# Side-chain swaps in a minibinder against a UspA domain-containing protein

The target is a UspA domain-containing protein.

Target sequence: MTYASIMVSVDLAGGARGRTRIAAHLADAFDGRTIGVAAQSPDHVAAPVGPMGASSLLPGLSRQAVLDGLDRAHDLFREAVGSRSRVSWRSAPEPGLAYLTSQARAADLIVVGQGNGSEATGCIHPLDPASVVLAAGRPILVVPPGIDHLEARRVMVAWKDTREARRAVSDALPILRLAKRVDIVSVMGADQTYGVADVAAYLSTHGIHATSSEHRSEGTGDADTLLYLASEHASDLIVMGAYGHGRVREMVLGGVTRDVLRQSPTCSLLSH

Starting binder sequence: MIIVRPKKKFKDRREGALDLLKQKKLLKKYLRENGLPYDTDPFEDPDYLLDAGFFFDDDGNDNYVIEVRRKER

Computed backbone of the complex, before any changes:
């Protein structure tokens, strides 16, 4: 598997330039192409707004404002990809999540923002990354605000023995092959997870040398423990399966996936 | 509403992340010790929501915030 086609969501809420640069650089590394995508319905939309990305129902936009915004998003994309020839653009005055989900058929990897900011500041609104992870059927690289470079040199694999984690490891193989260091980390609460040694052995059959470790959350919560370890290891990417245990509970109760999507200081690669 | 921000400018995102986690741990301890239910089980209807994240402020500085706000009725 490789990332021959890398899609990036382009909005006007900030951060799109940085994640487009990341997508283009990854495409260079994999000898692939970059596809910019923007969409906005003139109808009312639910969008993440506010400093922590809280959702709100936003009023509709005029069709001309949407079309002008799509043109501005296209201009941002063109500037960020520079003189690269293996690029293309897709846009529509349609609901953003539905459009991106349908276009995901053309991508091996999709790059999105965290969906947060001081306020929604454009006519092309940011997508909710949780919704993209659940709907797209592709691995999702989530880029925090202010990040415009990703070497993926030190990668942490957050392991829990779930279908989603098994998929996340497989989907990450192209990036894991580029990494200088791969750390497989299992954070165990009351319910134990297994298979960390097997994952390390599996990665070895793909030429990836990884270390593995098991940790307790010790009352701070699994997400906080994981984010602490990522910072201690100086990881620039967290790979994990998303919503592996009762995704309704995680979305409502602020589980590990939700906390990583909102609070990770580094990029994360999520598979569902 | 409780808002926690870094007391010092941090050198890089990693330092900020460690500081955020330290402050969040202290805040969670404070809430627990004072019987202030936050972001627990929605079927329990918690009074407070805790959220945190990174952003760049208007001056371009890398920053974080932790917010605890009372749930609106």
């Amino acid at each position: 598997m490789t990332y021959a086609s890398i899609m990036v969501s382009v909005d006007l809420a900030g951060g799109a330039r940085g994640r487009t640069r990341i997508a283009a650089h990854l495409a260079d590394a994999f000898d692939g192409r970059t596809i910019g995508v923007a969409a906005q319905s003139p109808d009312h939309v639910a969008a993440p707004v506010g400093p922590m990305g809280a959702s709100s129902l936003l009023p509709g936009l005029s069709r001309q404002a949407v079309l002008d915004g799509l043109d501005r998003a296209h201009d941002l994309f063109r500037e960020a990809v520079g003189s690269r020839s293996r690029v293309s653009w897709r846009s529509a005055p349609e609901p953003g999540l539905a459009y991106l989900t349908s276009q995901a058929r053309a991508a091996d990897l999709i790059v999105v923002g965290q969906g947060n900011g001081s306020e929604a500041t454009g006519c092309i609104h940011p997508l909710d990354p949780a919704s993209v992870v659940l709907a797209a059927g592709r691995p999702i690289l989530v880029v925090p605000p202010g990040i415009d470079h990703l070497e993926a040199r030190r990668v942490m694999v957050a392991w829990k023995d779930t279908r989603e984690a098994r998929r996340a490891v497989s989907d990450a193989l192209p990036i894991l092959r580029l990494a200088k260091r791969v750390d497989i980390v299992s954070v165990m609460g009351a319910d134990q997870t297994y298979g960390v040694a097997d994952v390390a052995a599996y990665l070895s059959t793909h030429g990836i040398h990884a270390t593995s470790s098991e940790h307790r959350s010790e009352g701070t919560g699994d997400a906080d423990t994981l984010l602490y370890l990522a910072s201690e290891h100086a990881s620039d990417l967290i790979v994990m399966g998303a919503y592996g245990h009762g995704r309704v509970r995680e979305m409502v109760l602020g589980g590990v996936t939700r906390d990583v999507l909102r609070q990770s200081p580094t990029c994360s690669l999520l598979s569902h | 509403m409780i808002i926690v921000r870094p007391k010092k400018k941090f050198k890089d995102r990693r330092e900020g992340a460690l500081d955020l986690l330290k402050q969040k741990k202290l805040l969670k301890k404070y809430l627990r010790e004072n019987g202030l239910p936050y972001d627990t089980d929605p079927f329990e209807d918690p009074d407070y929501l805790l959220d945190a994240g990174f952003f760049f402020d208007d001056d371009g500085n890398d920053n974080y915030v932790i917010e605890v706000r009372r749930k609106e009725r």

All structures and binding effects described here are computed estimates that await testing by experiment.

## 1. A52K

The starting design serves as the template, the best design so far, against which a variant is judged. A52K replaces an alanine in the binder's second strand that rests against target Q263. This swap is predicted to lower affinity sharply. The variant has no reliable bound arrangement, so no contacts can be assigned to K52. A long, charged side chain may not fit where a methyl group sat. The template keeps A52.

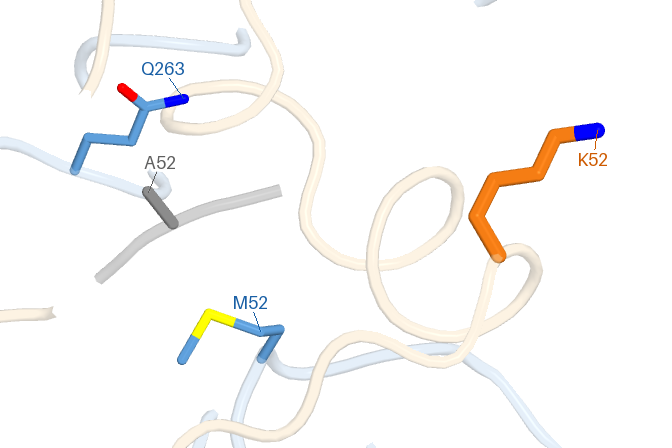
A52K laid onto the template's pose near target M52 and Q263, with the old side chain in gray, the new one in orange and target residues in blue. Each close-up shows one of several predicted models, with close polar atoms joined by dashes; a bond that most other predictions lack is treated as absent in the text.

## 2. A52Q

Here A52Q is examined, which puts a neutral amide in place of the same alanine against target Q263. Predicted binding is greatly diminished, and the binder again cannot be placed with confidence. Because glutamine is uncharged, its length is a likelier cause of the loss it shares with lysine than any electrostatic effect. The swap is dropped.

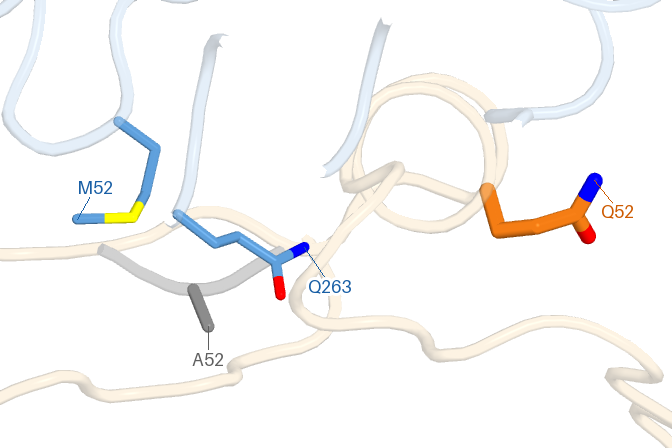
A52Q superimposed on the template's pose, with target M52 and Q263.

## 3. V65T

Binder V65, in the third strand, lies against target M52. V65T exchanges one of its methyl groups for a hydroxyl, and in the prediction this hurts binding. No dependable pose emerges for the variant. Threonine has nearly the shape of valine, which suggests that the cost comes from setting a polar group beside the nonpolar methionine. V65 is retained.

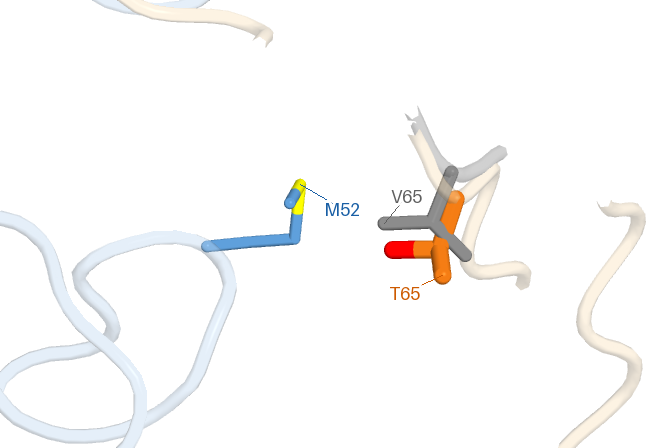
V65T laid onto the template's pose beside target M52.

## 4. F55M

F55M replaces a phenylalanine in the binder's second strand that only grazes target P145. The computed outcome is a large loss of binding, with the binder's position on the target left uncertain. So faint a contact does not explain the size of the effect. The ring may support the binder's own structure in a way that flexible methionine cannot. The template is unchanged.

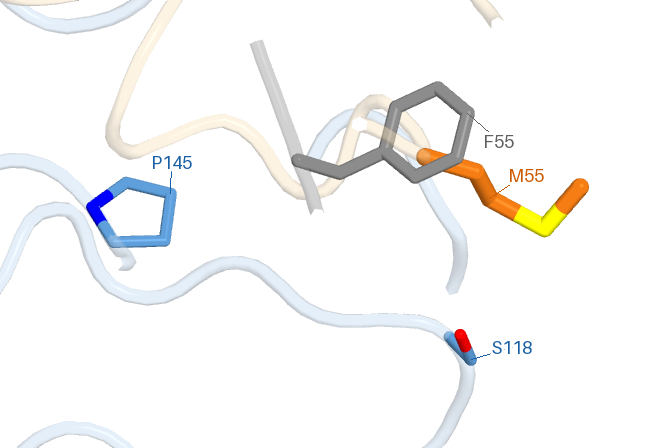
F55M overlaid on the template's pose, with target S118 and P145.

## 5. F55I

F55I puts a β-branched side chain at the same binder position, on the fringe of target P145. With this swap, predicted affinity falls steeply, and the modelled complex is too uncertain to show new contacts. Isoleucine is hydrophobic and well suited to strands, so those properties alone appear insufficient. Together with F55M, the result points to a need for the size or flatness of the ring. F55 stays.

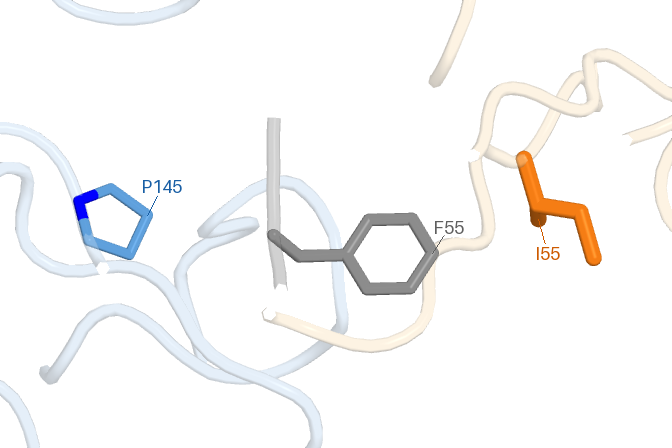
F55I laid onto the template's pose near target P145.

## 6. A52G

A52G removes the methyl group with which binder A52 meets target Q263. The swap lowers predicted affinity, though less severely than lysine or glutamine, and yields no trustworthy pose. Glycine probably gives up a small packing contact while making the strand more flexible. Alanine thus outranks both its larger and its smaller replacements, and it remains in the template.

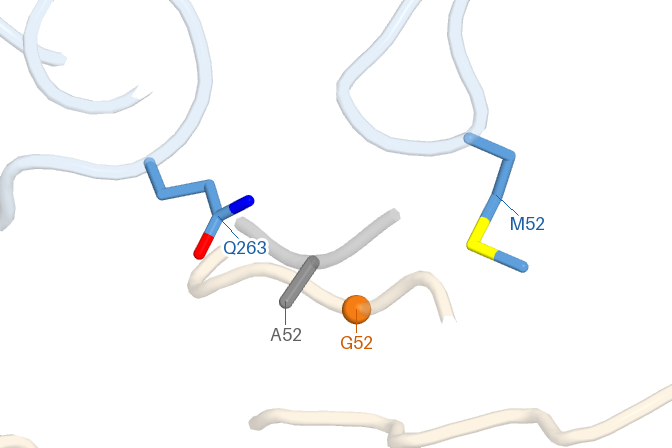
A52G in close-up, with target M52 and Q263.

## 7. R13P

Binder R13, in the first helix, hydrogen-bonds to the backbone of target P145 and P265 and also leans on P265. Here R13P is examined. Modelled binding is strongly diminished, and no well-defined complex results. Proline cannot donate the hydrogen bonds that arginine offers to backbone carbonyls, and it may also distort the helix. This variant does not separate the two explanations. R13 is kept.

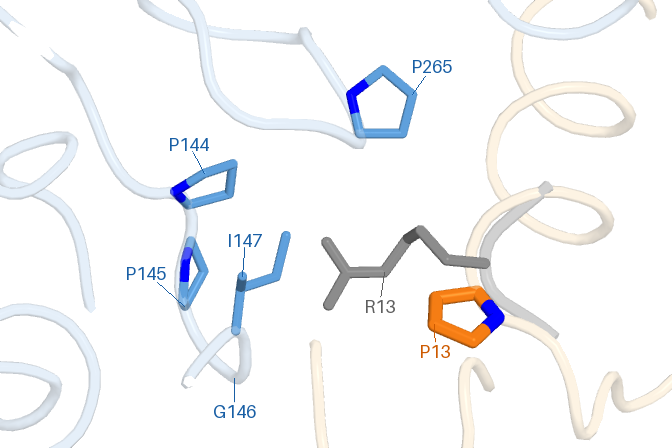
R13P superimposed on the template's pose, with target P144, P145, G146, I147 and P265.

## 8. F54T

F54T alters a residue in the binder's second strand whose ring sits against target P265. By computation, the swap hurts binding badly, and the variant has no settled placement. Aromatic rings pair favorably with proline rings, and a short, partly polar threonine is unlikely to cover the same surface. The template retains F54.

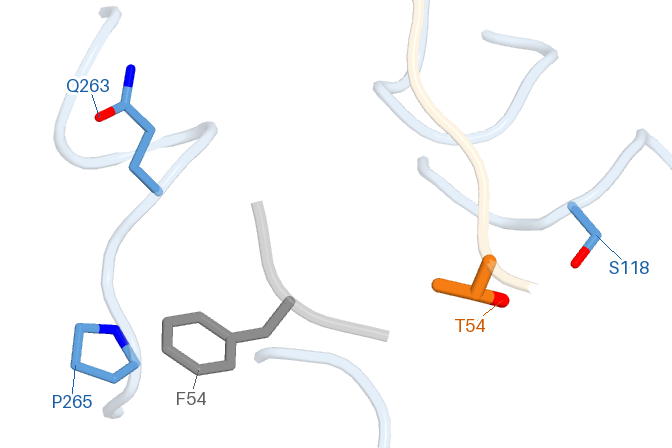
F54T laid onto the template's pose, with target S118, Q263 and P265.

## 9. F56L

Binder F56, also in the second strand, contacts the target loop residues P145 and G146. The predicted outcome of F56L is a gain in binding. L56 only brushes target G146, while elsewhere a backbone hydrogen bond appears between binder T40 and target R258. One reading is that a smaller side chain beside this loop lets the binder seat itself better overall, despite less local contact. This variant becomes the template.

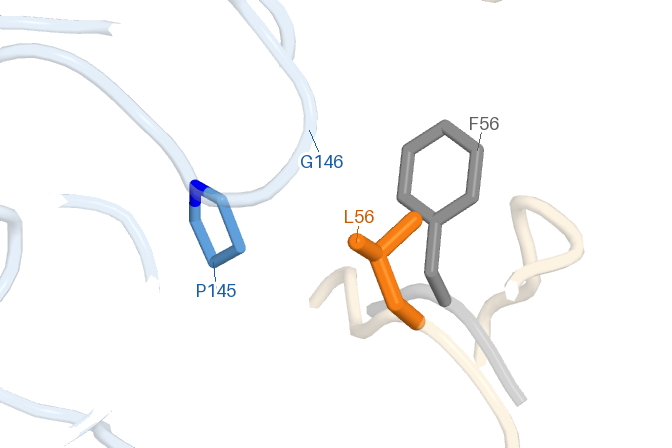
F56L in close-up beside target P145 and G146.

## 10. F54N

On the template carrying L56, F54N replaces the binder ring that covers target P265 with a small amide. With this swap, expected affinity falls a long way. The binding geometry is too doubtful to give N54 any contacts. Asparagine and threonine differ in shape but fare alike, consistent with a need for a broad nonpolar surface over the proline. The swap is not carried forward.

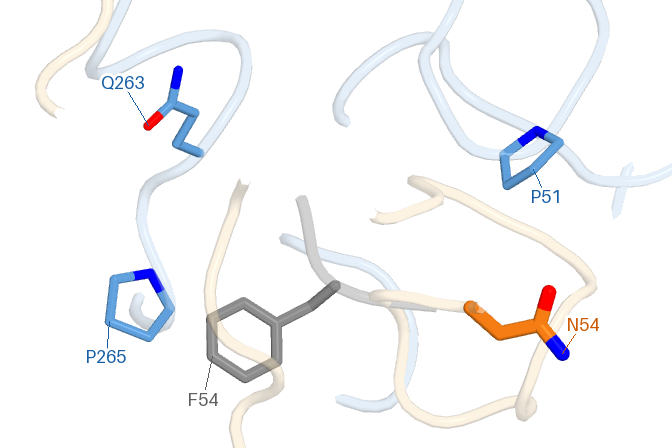
F54N overlaid on the template's pose, with target P51, Q263 and P265.

## 11. F55V

In the current template, binder F55 rests on target P51. F55V shortens this side chain, and the swap is predicted to lower affinity greatly. No convincing pose is obtained. Valine may be too short to reach P51, or may leave a gap within the binder. Methionine, isoleucine and valine are all nonpolar, so the missing aromatic ring is their most plausible common fault. F55 is kept.

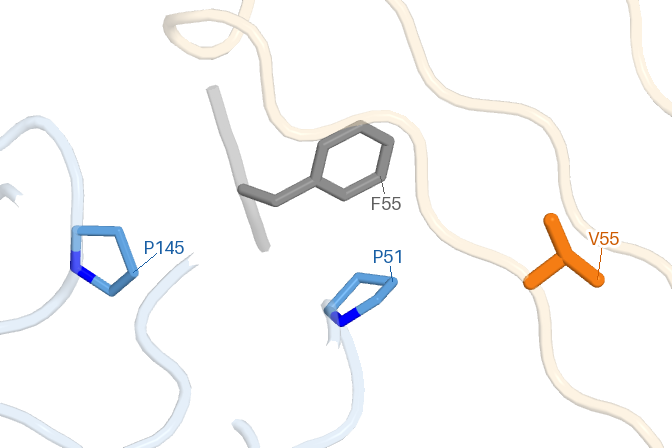
F55V laid onto the template's pose near target P51 and P145.

## 12. D62Y

Here D62Y is examined, at a position in the binder's third strand that has no consistent contact with the target. Predicted binding is enhanced. Y62 lightly touches target P145 and G146, while binder R13 loses its hydrogen bond to the P145 backbone and binder R14 no longer packs against target S231. These contacts do not readily explain the gain. An aromatic side chain may simply suit this uncharged stretch of loop better than a carboxylate does. D62Y joins F56L in the template.

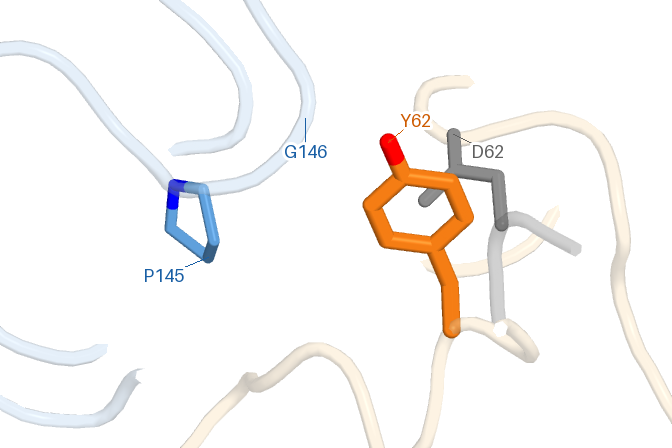
D62Y in close-up, with target P145 and G146.

## 13. A52G

A52G is now made in the template carrying L56 and Y62, where binder A52 still lies against target Q263. In this setting the swap hurts predicted binding severely, and the binder's placement is unresolved. The direction matches the earlier glycine variant, so the likely value of alanine, for packing or for steadying the strand, holds in both backgrounds. The template stays as it is.

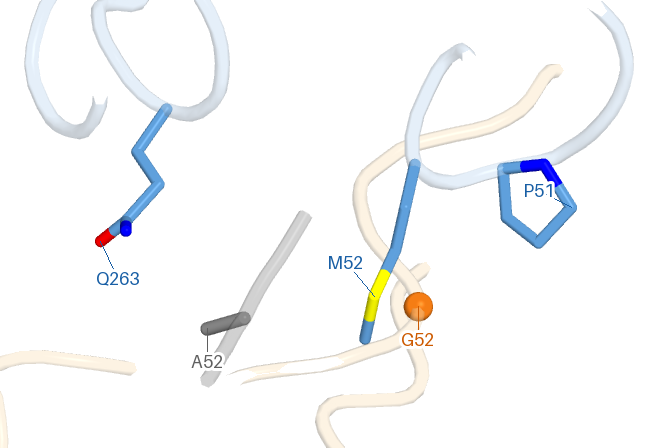
A52G superimposed on the template's pose, with target P51, M52 and Q263.

## 14. A17F

A17F enlarges an alanine in the binder's first helix that contacts target P265. The modelled outcome is a gain in binding. F17 keeps the P265 contact and also reaches target L227, and binder R14 gains a hydrogen bond to target S231 and a salt bridge with E232. In exchange, binder L18, L20 and L21 lose their packing against target S231, Q263 and L227, respectively. The ring probably fills nonpolar space that alanine cannot span, and together with the new polar contacts this seems to outweigh the losses. A17F is added to the template.

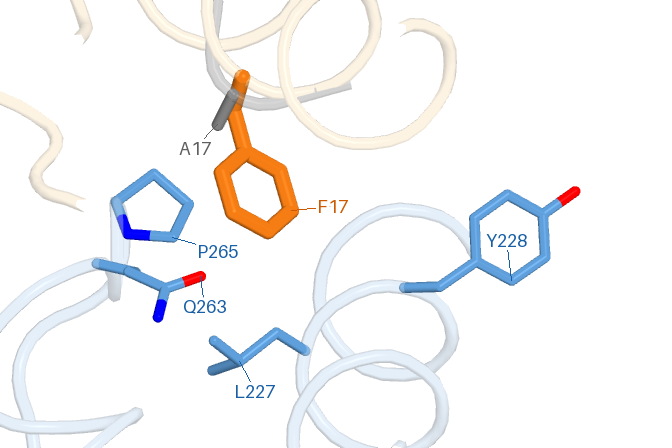
A17F in close-up, with target L227, Y228, Q263 and P265.

## 15. L56F

Binder L56 now sits against target P145, and L56F restores the starting residue in the presence of F17 and Y62. With this swap, computed affinity falls sharply. F56 contacts target P145 and G146, binder R13 gains hydrogen bonds to the backbone of both, and binder K28 gains one to the backbone of target T220.

However, R13 stops packing against target P265, binder R14 loses its hydrogen bond to target S231, and the main-chain hydrogen bond between binder F54 and target R262 disappears. The larger ring may shift the binder away from these apparently more valuable interactions. Leucine outranks phenylalanine in both backgrounds, and L56 is retained.

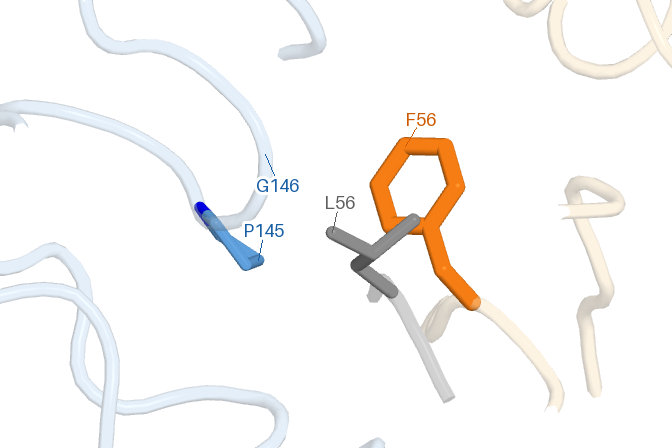
L56F in close-up beside target P145 and G146.

## Final design

The best design is variant 14, which carries A17F, F56L and D62Y. It is predicted to bind far better than the starting design, and its interface is modelled with confidence.

Final binder sequence: MIIVRPKKKFKDRREGFLDLLKQKKLLKKYLRENGLPYDTDPFEDPDYLLDAGFFLDDDGNYNYVIEVRRKER

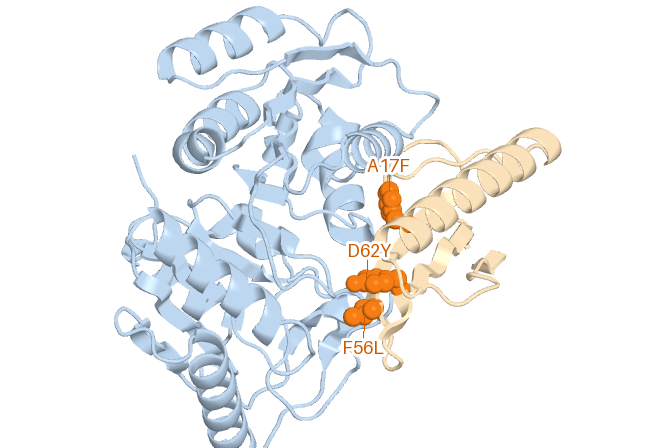
The whole final complex, with the target in pale blue, the binder in pale orange and the side chains introduced by A17F, F56L and D62Y as orange spheres.

## What the target wants from a binder

The predictions favor aromatic cover around target P265, supplied by binder F54 and by F17, which extends to target L227. Along the second strand, they favor alanine at binder position 52 against target Q263, phenylalanine at 55 against target P51, N116 and G117, and leucine at 56 beside target P145. In the third strand, nonpolar V65 suits target P51 and M52, and tyrosine is preferred to aspartate at 62, although its contact is marginal.

Polar contacts surround this packing in the final model. Binder R13 hydrogen-bonds to the backbone of target P265, and the main chains of binder F54 and target R262 pair. Salt bridges join binder R14 to target E232, binder K24 to target D224, and binder D51 to target R258 and R262, although no swap tests these bridges directly.

The predictions disfavor long side chains or glycine at binder position 52, small polar residues at 54, nonaromatic replacements at 55, proline at 13 and threonine at 65. They also disfavor phenylalanine at 56, even though it touches more of the neighboring target loop than leucine does.